Tuning an antibody against a KTSC domain protein

The starting design is an antibody Fv, with a heavy chain (HC) and a light chain (LC), and it has no reliably predicted position on its target, a KTSC domain-containing protein from a Saprospiraceae bacterium. Nothing here is measured in a lab: structures and outcomes alike are computed.

Target sequence: MRHIGNIPHKNLVINVFKNDNKYILKVEIGPFEQVYKFLESDKIKGFQDIENLVNLEFTDSAFAIFDKMNAEYKKLII

Starting design: VH: EVQLQQSGAELVKPGASVKLSCKASGYTFTDLYMYWVKQRPGQGPEWIGEIRPGNDKTKFNEKFKSKATLTVDKSSSTAYIQLSSLTSEDSAVYYCSSPVVNQVTGELYVYWGQGTTLTVSS VL: DVVMTQTPKFLLVSAGDRVTITCKASQSYAILIAWYQQKPGQSPKLLIYYLSSRQTGVPDRFTGSGYGTDFTFTISAVQAEDLAVYFCQQSSDLQWTFGGGTKLEIK

Folding the sequences together gives this model.
Amino acid sequence: MRHIGNIPHKNLVINVFKNDNKYILKVEIGPFEQVYKFLESDKIKGFQDIENLVNLEFTDSAFAIFDKMNAEYKKLII
Amino acid sequence: EVQLQQSGAELVKPGASVKLSCKASGYTFTDLYMYWVKQRPGQGPEWIGEIRPGNDKTKFNEKFKSKATLTVDKSSSTAYIQLSSLTSEDSAVYYCSSPVVNQVTGELYVYWGQGTTLTVSS
Amino acid sequence: DVVMTQTPKFLLVSAGDRVTITCKASQSYAILIAWYQQKPGQSPKLLIYYLSSRQTGVPDRFTGSGYGTDFTFTISAVQAEDLAVYFCQQSSDLQWTFGGGTKLEIK
């Protein structure tokens, strides 16, 4: 798995990797990580294509998911 | 270690403009997001806006869009805020601040300048 | 717009007391909640980020918690050095929004 770029964000650690014919988007905050895998295609050919997917709507959705993960995480560590 | 050093206190007349500075050291300046924050006595801080020195992109709190202009000088690693058409409502302490996420540990650090006191008085 | 409603505005307590400060947000991204301490004449200092993570060097007596839009900051046993104003903060919509602050005084 090859690191191909970082997408700067104020609240998230966002990195893109390539593994064979897949692009891998990793989005991290605290102890939590979301991973999205994209097959290489006419629409997804490089880092810029993945970066274009990471817009405000996507990051808002990612935070909503992280809030759920955080709620479940608190149950596990109590 | 990131350090943010702000310019000295300013005393200005209503209607004037002022330019405040924030010099960054201890980190690659173009990797920072530089924020500006206004704080009046007895009140919570207010976020004015941000500039990203790497590409000069700015974003503003709607309240401050017509009041503040944000710029950078990459050669001196210095960010600036210019405040225009000053009134007594602009009297406050102004902070520069930079949030930084450690890419290895995921820890959030928030660096603050010492603040610059602006007094607008006739 | 995001609004942070912080209560109470003022607390007068004795050393060793438990302090509870609350913030209610108009939005629900709890993972973006932070808490700051501002001592007189100083810049804000980050204590808690990502809802409940303590900054390095912050004592265990400071804790953050919450769910949904309701967030709680607690000092389990207040010390004299904790005299400060405390602020909640949210960074949703790529902006910072602060609460109005809670001034903590120690008898």

Numbering runs sequentially along each chain rather than following an antibody scheme. Each step mutates the parent, the best design so far.

1. Problem: If I introduce HC G to H at position 106, does predicted binding go down? Solution: No, it goes up, and H106 is kept. The model now places the antibody, with this CDR-H3 histidine against target E28 and G30, hydrogen bonding to E28 and the G30 backbone. Glycine has no side chain, so the polar ring plausibly supplies a missing anchor.

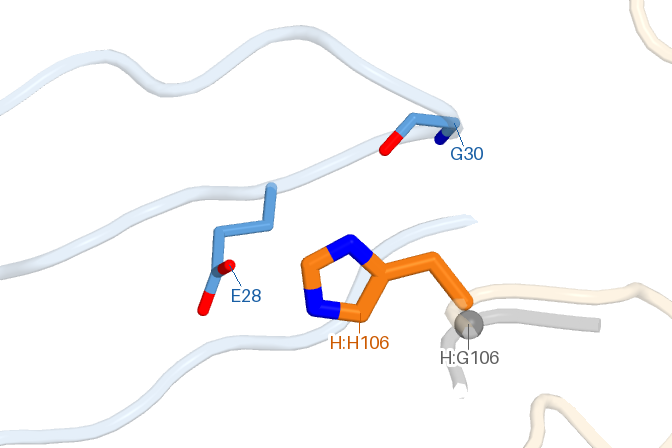
HC G to H at position 106 near target E28 and G30, with the old side chain gray, the new one orange and target residues blue. Throughout, dashed lines are the polar contacts of just the one model drawn; only those that persist from model to model count as bonds in the text.

2. Problem: Is the interaction likely to be reinforced by HC Y to W at position 33 with LC Y to F at position 29? Solution: Yes, likely reinforced, and both are kept. In CDR-H1, W33 rests against target K10 as tyrosine did. In CDR-L1, F29 still lies along target helix residues D60, F63 and A64, but leaves D67. HC H106 also reaches target V13. Neither mutation can be credited alone.

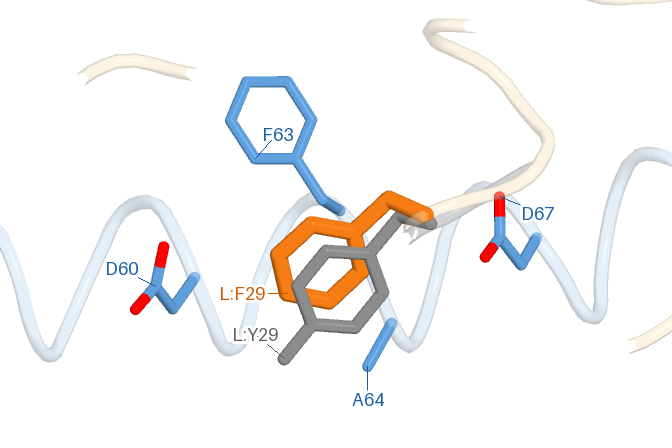
LC Y to F at position 29, with target D60, F63, A64 and D67.

3. Problem: Does LC F to Y at position 29 with LC L to A at position 51 favour or disfavour binding? Solution: It disfavours predicted binding, so the parent stays. Tyrosine hydrogen bonds to target D60 and regains D67, while CDR-L2 position 51 loses its faint contact with target N70 and K74. LC D93 loses a hydrogen bond to target N11, but also an unfavourable closeness to D60. These mixed changes offer no clear explanation.

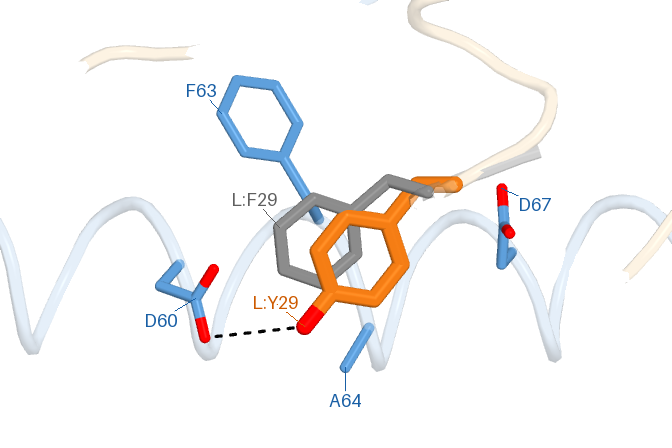
LC F to Y at position 29, with target D60, F63, A64 and D67.

4. Problem: If I introduce LC I to V at position 31, does predicted binding go down? Solution: Yes, it drops, and I31 stays. Valine keeps the backbone hydrogen bond to target D67 and the contact with I29, but trades target F32, F63 and N70 for F66 and D67. Being a carbon shorter, it probably fills this largely hydrophobic patch less well.

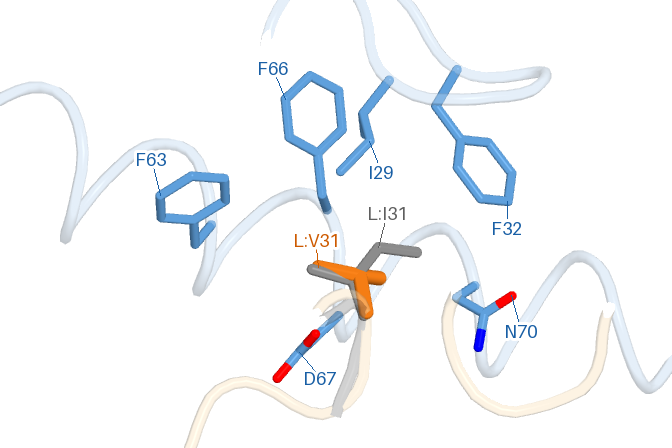
LC I to V at position 31, with target I29, F32, F63, F66, D67 and N70.

5. Problem: Is the interaction likely to be reinforced by LC S to G at position 28 with LC Y to H at position 50? Solution: Yes, likely reinforced, and both carry forward. Neither residue at 28 holds onto the target. In CDR-L2, histidine keeps tyrosine's contact with target I29 but leaves G30. Target N11 gains contact with HC V101 and loses its hydrogen bond to LC D93. A smaller ring or more flexible loop may help the antibody settle.

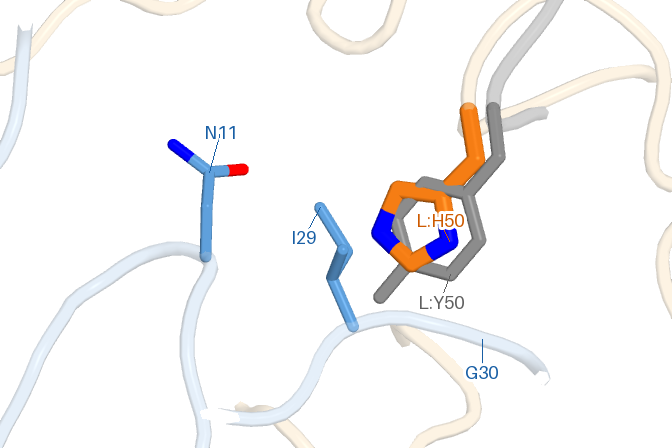
LC Y to H at position 50, with target N11, I29 and G30.

6. Problem: Does LC I to K at position 31 with LC L to H at position 32 favour or disfavour binding? Solution: It strongly disfavours predicted binding and is discarded. In the parent, I31 touches target I29 and F63, and L32 touches N11 and F63. The variant cannot be reliably placed, perhaps because charged and polar side chains suit this greasy surface poorly.

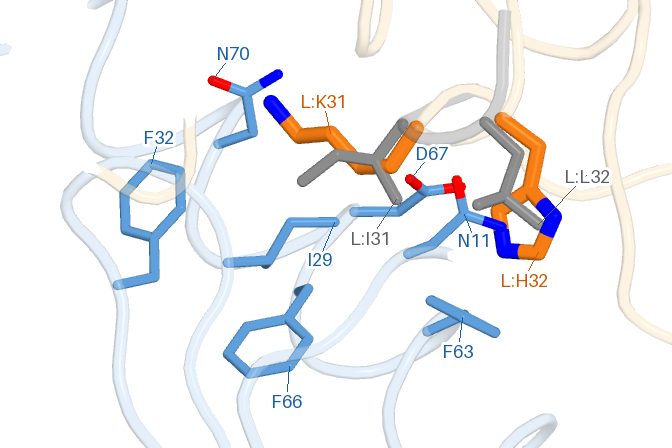
LC I to K at position 31 and L to H at position 32, laid onto the parent's pose near target N11, I29 and F63.

7. Problem: If I introduce HC Y to R at position 35 with LC L to Y at position 94, does predicted binding go down? Solution: Yes, it drops sharply, and the parent stays. Y35 cradles and hydrogen bonds to target K10, whereas arginine puts a positive charge beside that lysine. CDR-L3 position 94 touches target L56 either way, making repulsion the likelier cause.

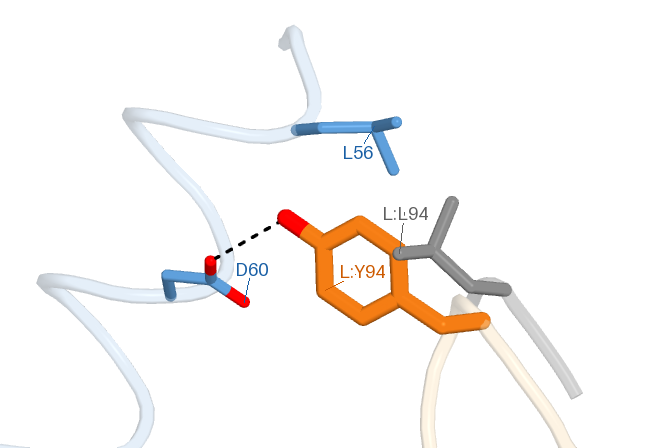
LC L to Y at position 94, with target L56 and D60.

8. Problem: Is the interaction likely to be reinforced by LC A to G at position 30 with LC L to Q at position 51? Solution: No, likely left as is, and neither is kept. Position 30 bonds to target D67 through its backbone, which glycine preserves. Glutamine swaps leucine's glancing contact with target N70 for a hydrogen bond to K74, without evident net benefit.

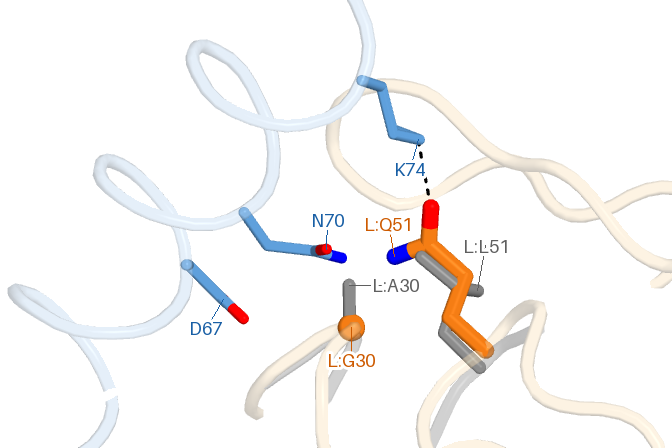
LC L to Q at position 51 and A to G at position 30, with target D67, N70 and K74.

9. Problem: Does LC I to L at position 31 with LC L to Q at position 94 favour or disfavour binding? Solution: It is predicted to do neither, so the parent stays. L31 retains target I29 and the D67 backbone bond, exchanging F63 for F66 and N70. Q94 still touches target L56, and LC H50 gains a hydrogen bond to target N11. Leucine may succeed isoleucine more smoothly than valine does because it preserves the hydrophobic bulk.

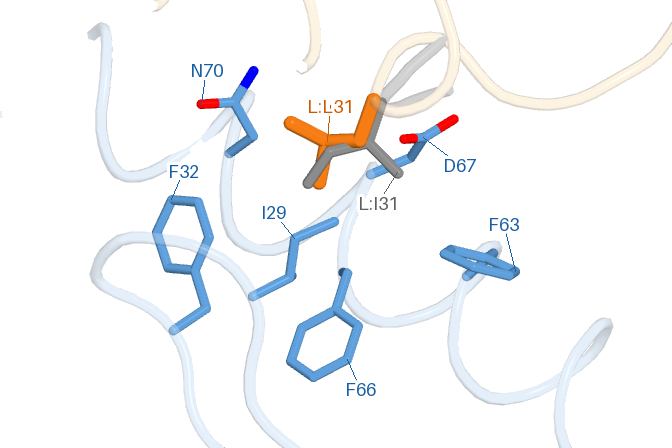
LC I to L at position 31, with target I29, F63, F66, D67 and N70.

10. Problem: If I introduce HC R to Y at position 52 with LC L to S at position 51, does predicted binding go down? Solution: Yes, it drops steeply, and both are rejected. The model loses its clear docking position, although R52 in CDR-H2 only grazes target P8 and L51 only grazes target N70. Such light contacts do not explain the loss.

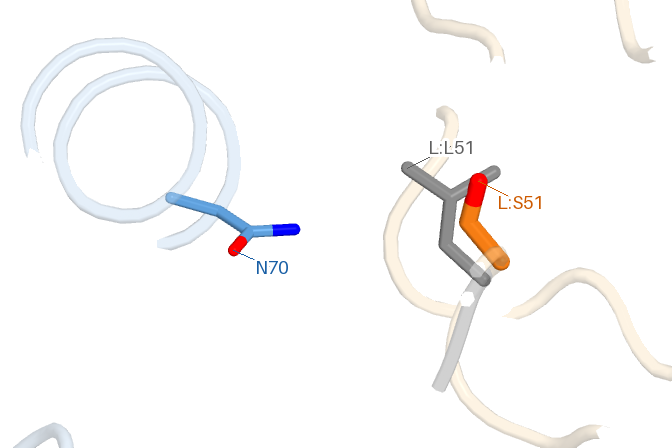
LC L to S at position 51, laid onto the parent's pose near target N70.

11. Problem: Is the interaction likely to be reinforced by LC H to F at position 50 with LC S to N at position 92? Solution: No, likely left as is, and the parent stays. Phenylalanine keeps target I29 and adds G30, while CDR-L3 position 92 gives up a marginal contact with target K10. Position 50 seems able to accept a nonpolar ring too.

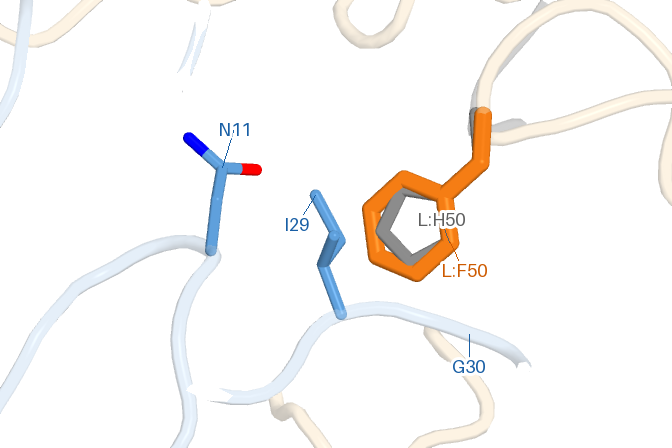
LC H to F at position 50, with target N11, I29 and G30.

12. Problem: Does HC W to F at position 33 with LC A to I at position 30 favour or disfavour binding? Solution: It strongly disfavours predicted binding and is discarded. F33 meets the same target loop residues as tryptophan, P8, H9 and K10. I30 keeps the backbone bond to target D67 and adds side-chain contact there. The contacts leave the drop unexplained, though a smaller ring or a greasy branch beside aspartate could contribute.

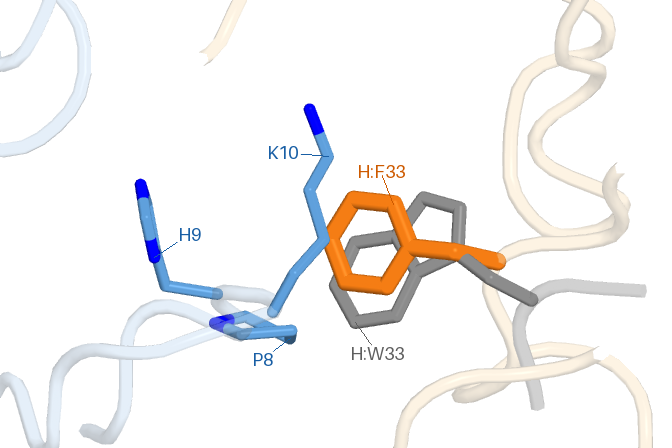
HC W to F at position 33, with target P8, H9 and K10.

13. Problem: If I introduce LC L to Y at position 32, does predicted binding go down? Solution: Yes, it falls a long way, and L32 stays. Leucine sits against target N11 and F63, and tyrosine alone is enough to leave the docking uncertain. The space probably suits a compact aliphatic side chain better than a rigid ring.

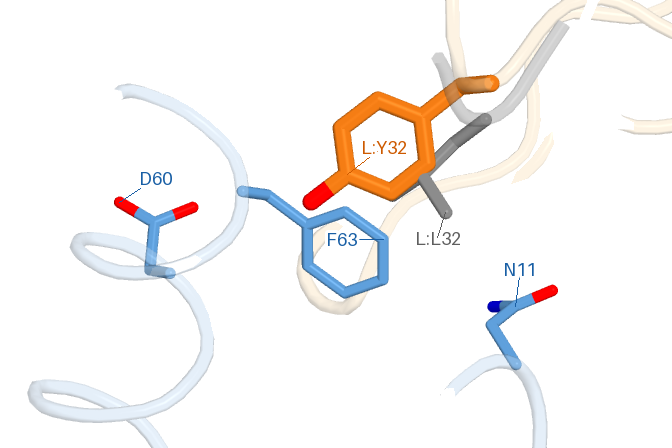
LC L to Y at position 32, with target N11, D60 and F63.

14. Problem: Is the interaction likely to be reinforced by HC W to Y at position 33 with LC H to Y at position 50? Solution: No, likely undermined, so neither reversion is kept. Y33 retains target K10 but loses P8 and H9, while Y50 adds target G30 to I29. HC V101, HC Q103 and LC L94 lose target N11, N6 and L56, respectively. Tryptophan's broader face may matter, but it is not tested alone.

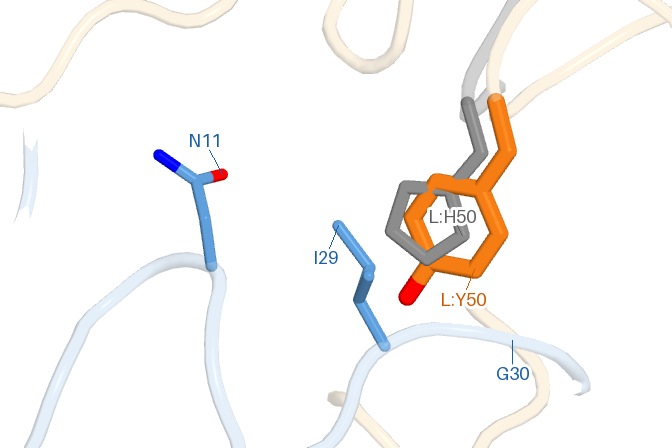
LC H to Y at position 50, with target N11, I29 and G30.

15. Problem: Does HC E to W at position 50 with LC F to E at position 29 favour or disfavour binding? Solution: It heavily disfavours predicted binding, and the parent stays. No dependable arrangement emerges. The pair removes E50's salt bridge with target K10 and puts an acid where F29 meets target D60, F63 and A64. Either the lost attraction or the likely repulsion could be responsible.

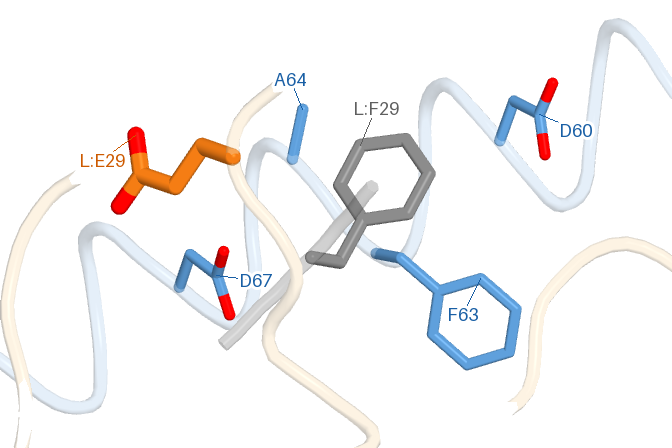
LC F to E at position 29, laid onto the parent's pose near target D60, F63, A64 and D67.

16. Problem: If I introduce LC F to M at position 29 with LC D to Y at position 93, does predicted binding go down? Solution: Yes, it drops sharply, and both are rejected. The model can no longer settle on a placement. Methionine lacks F29's flat face against the target helix. Tyrosine probably disrupts the network around D93, which hydrogen bonds to target H9 and T59, bonds through its backbone to K10 and touches L56.

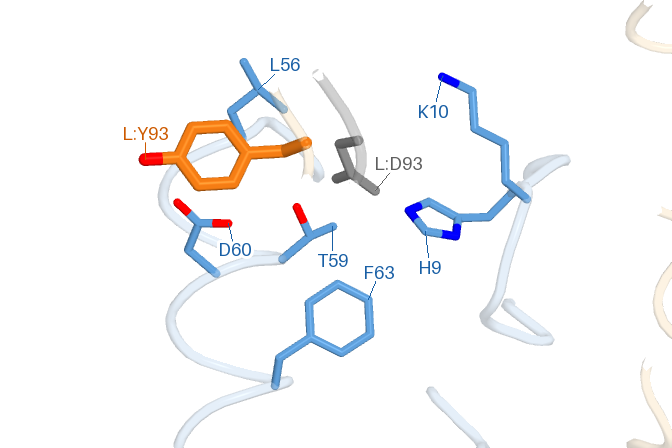
LC D to Y at position 93, laid onto the parent's pose near target H9, K10, L56 and T59.

17. Problem: Is the interaction likely to be reinforced by LC S to E at position 52 with LC L to R at position 94? Solution: Yes, likely reinforced, and both are kept. Serine has no lasting target contact, but E52 forms a salt bridge with target K74. R94 retains target L56 and pairs with D60. HC V101 gains target V13, and LC H50 gains a hydrogen bond to target N11 as LC S91 loses one. Complementary charges plausibly drive the gain, though their shares are unknown.

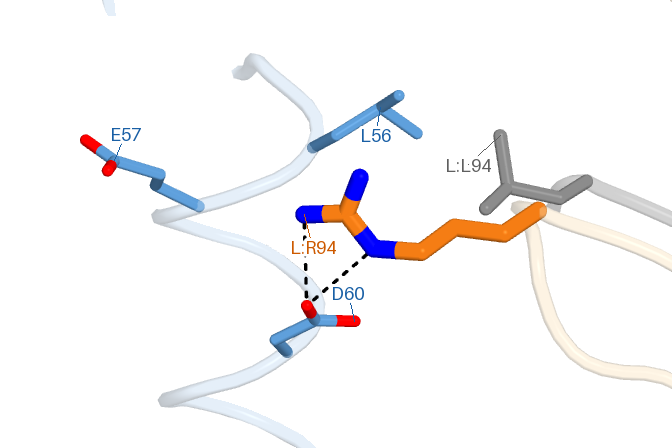
LC L to R at position 94, with target L56, E57 and D60.

18. Problem: Does LC L to W at position 32 with LC R to H at position 94 favour or disfavour binding? Solution: It strongly disfavours predicted binding, and the parent stays. W32 adds target L12 and I29 to N11 and F63. H94 leaves target L56 and reduces the D60 salt bridge to a hydrogen bond. LC D93 gains target F63 but nears the like-charged D60, while HC V101, HC H106 and LC F29 lose contacts. The bulky ring may be shifting the interface.

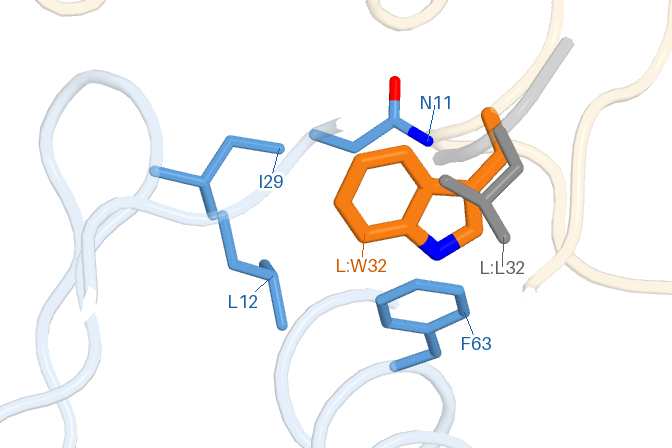
LC L to W at position 32, with target N11, L12, I29 and F63.

The best design comes from step 17, with a confidently modelled interface and far better predicted binding than the start. It carries W33 and H106 in HC, and G28, F29, H50, E52 and R94 in LC.

Final design: VH: EVQLQQSGAELVKPGASVKLSCKASGYTFTDLWMYWVKQRPGQGPEWIGEIRPGNDKTKFNEKFKSKATLTVDKSSSTAYIQLSSLTSEDSAVYYCSSPVVNQVTHELYVYWGQGTTLTVSS VL: DVVMTQTPKFLLVSAGDRVTITCKASQGFAILIAWYQQKPGQSPKLLIYHLESRQTGVPDRFTGSGYGTDFTFTISAVQAEDLAVYFCQQSSDRQWTFGGGTKLEIK

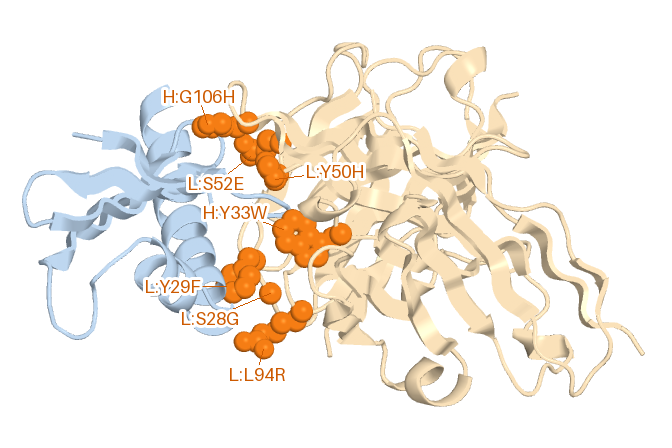
The final complex, with the target pale blue, the binder pale orange and side chains that differ from the start as orange spheres.

So what does this target want? The predictions favour surrounding target K10 with aromatic and acidic partners: HC W33, Y35 and E50. Nearby, small, acidic LC D93 bonds to target H9 and T59, and the polar ring of HC H106 reaches target E28 and G30.

Around target I29 and F63, they favour hydrophobic side chains of well-matched size: phenylalanine at LC 29, isoleucine or perhaps leucine at LC 31, and leucine at LC 32. The backbone of LC 30 and 31 holds target D67, and opposite charges suit the helical face, with LC E52 meeting target K74 and LC R94 meeting target D60.

The predictions argue against shortening LC 31 or putting a ring at LC 32. With less certainty, since these mutations come in pairs, they also discourage added positive charge beside target K10, an acid at LC 29, and replacing HC W33, HC R52 or LC D93.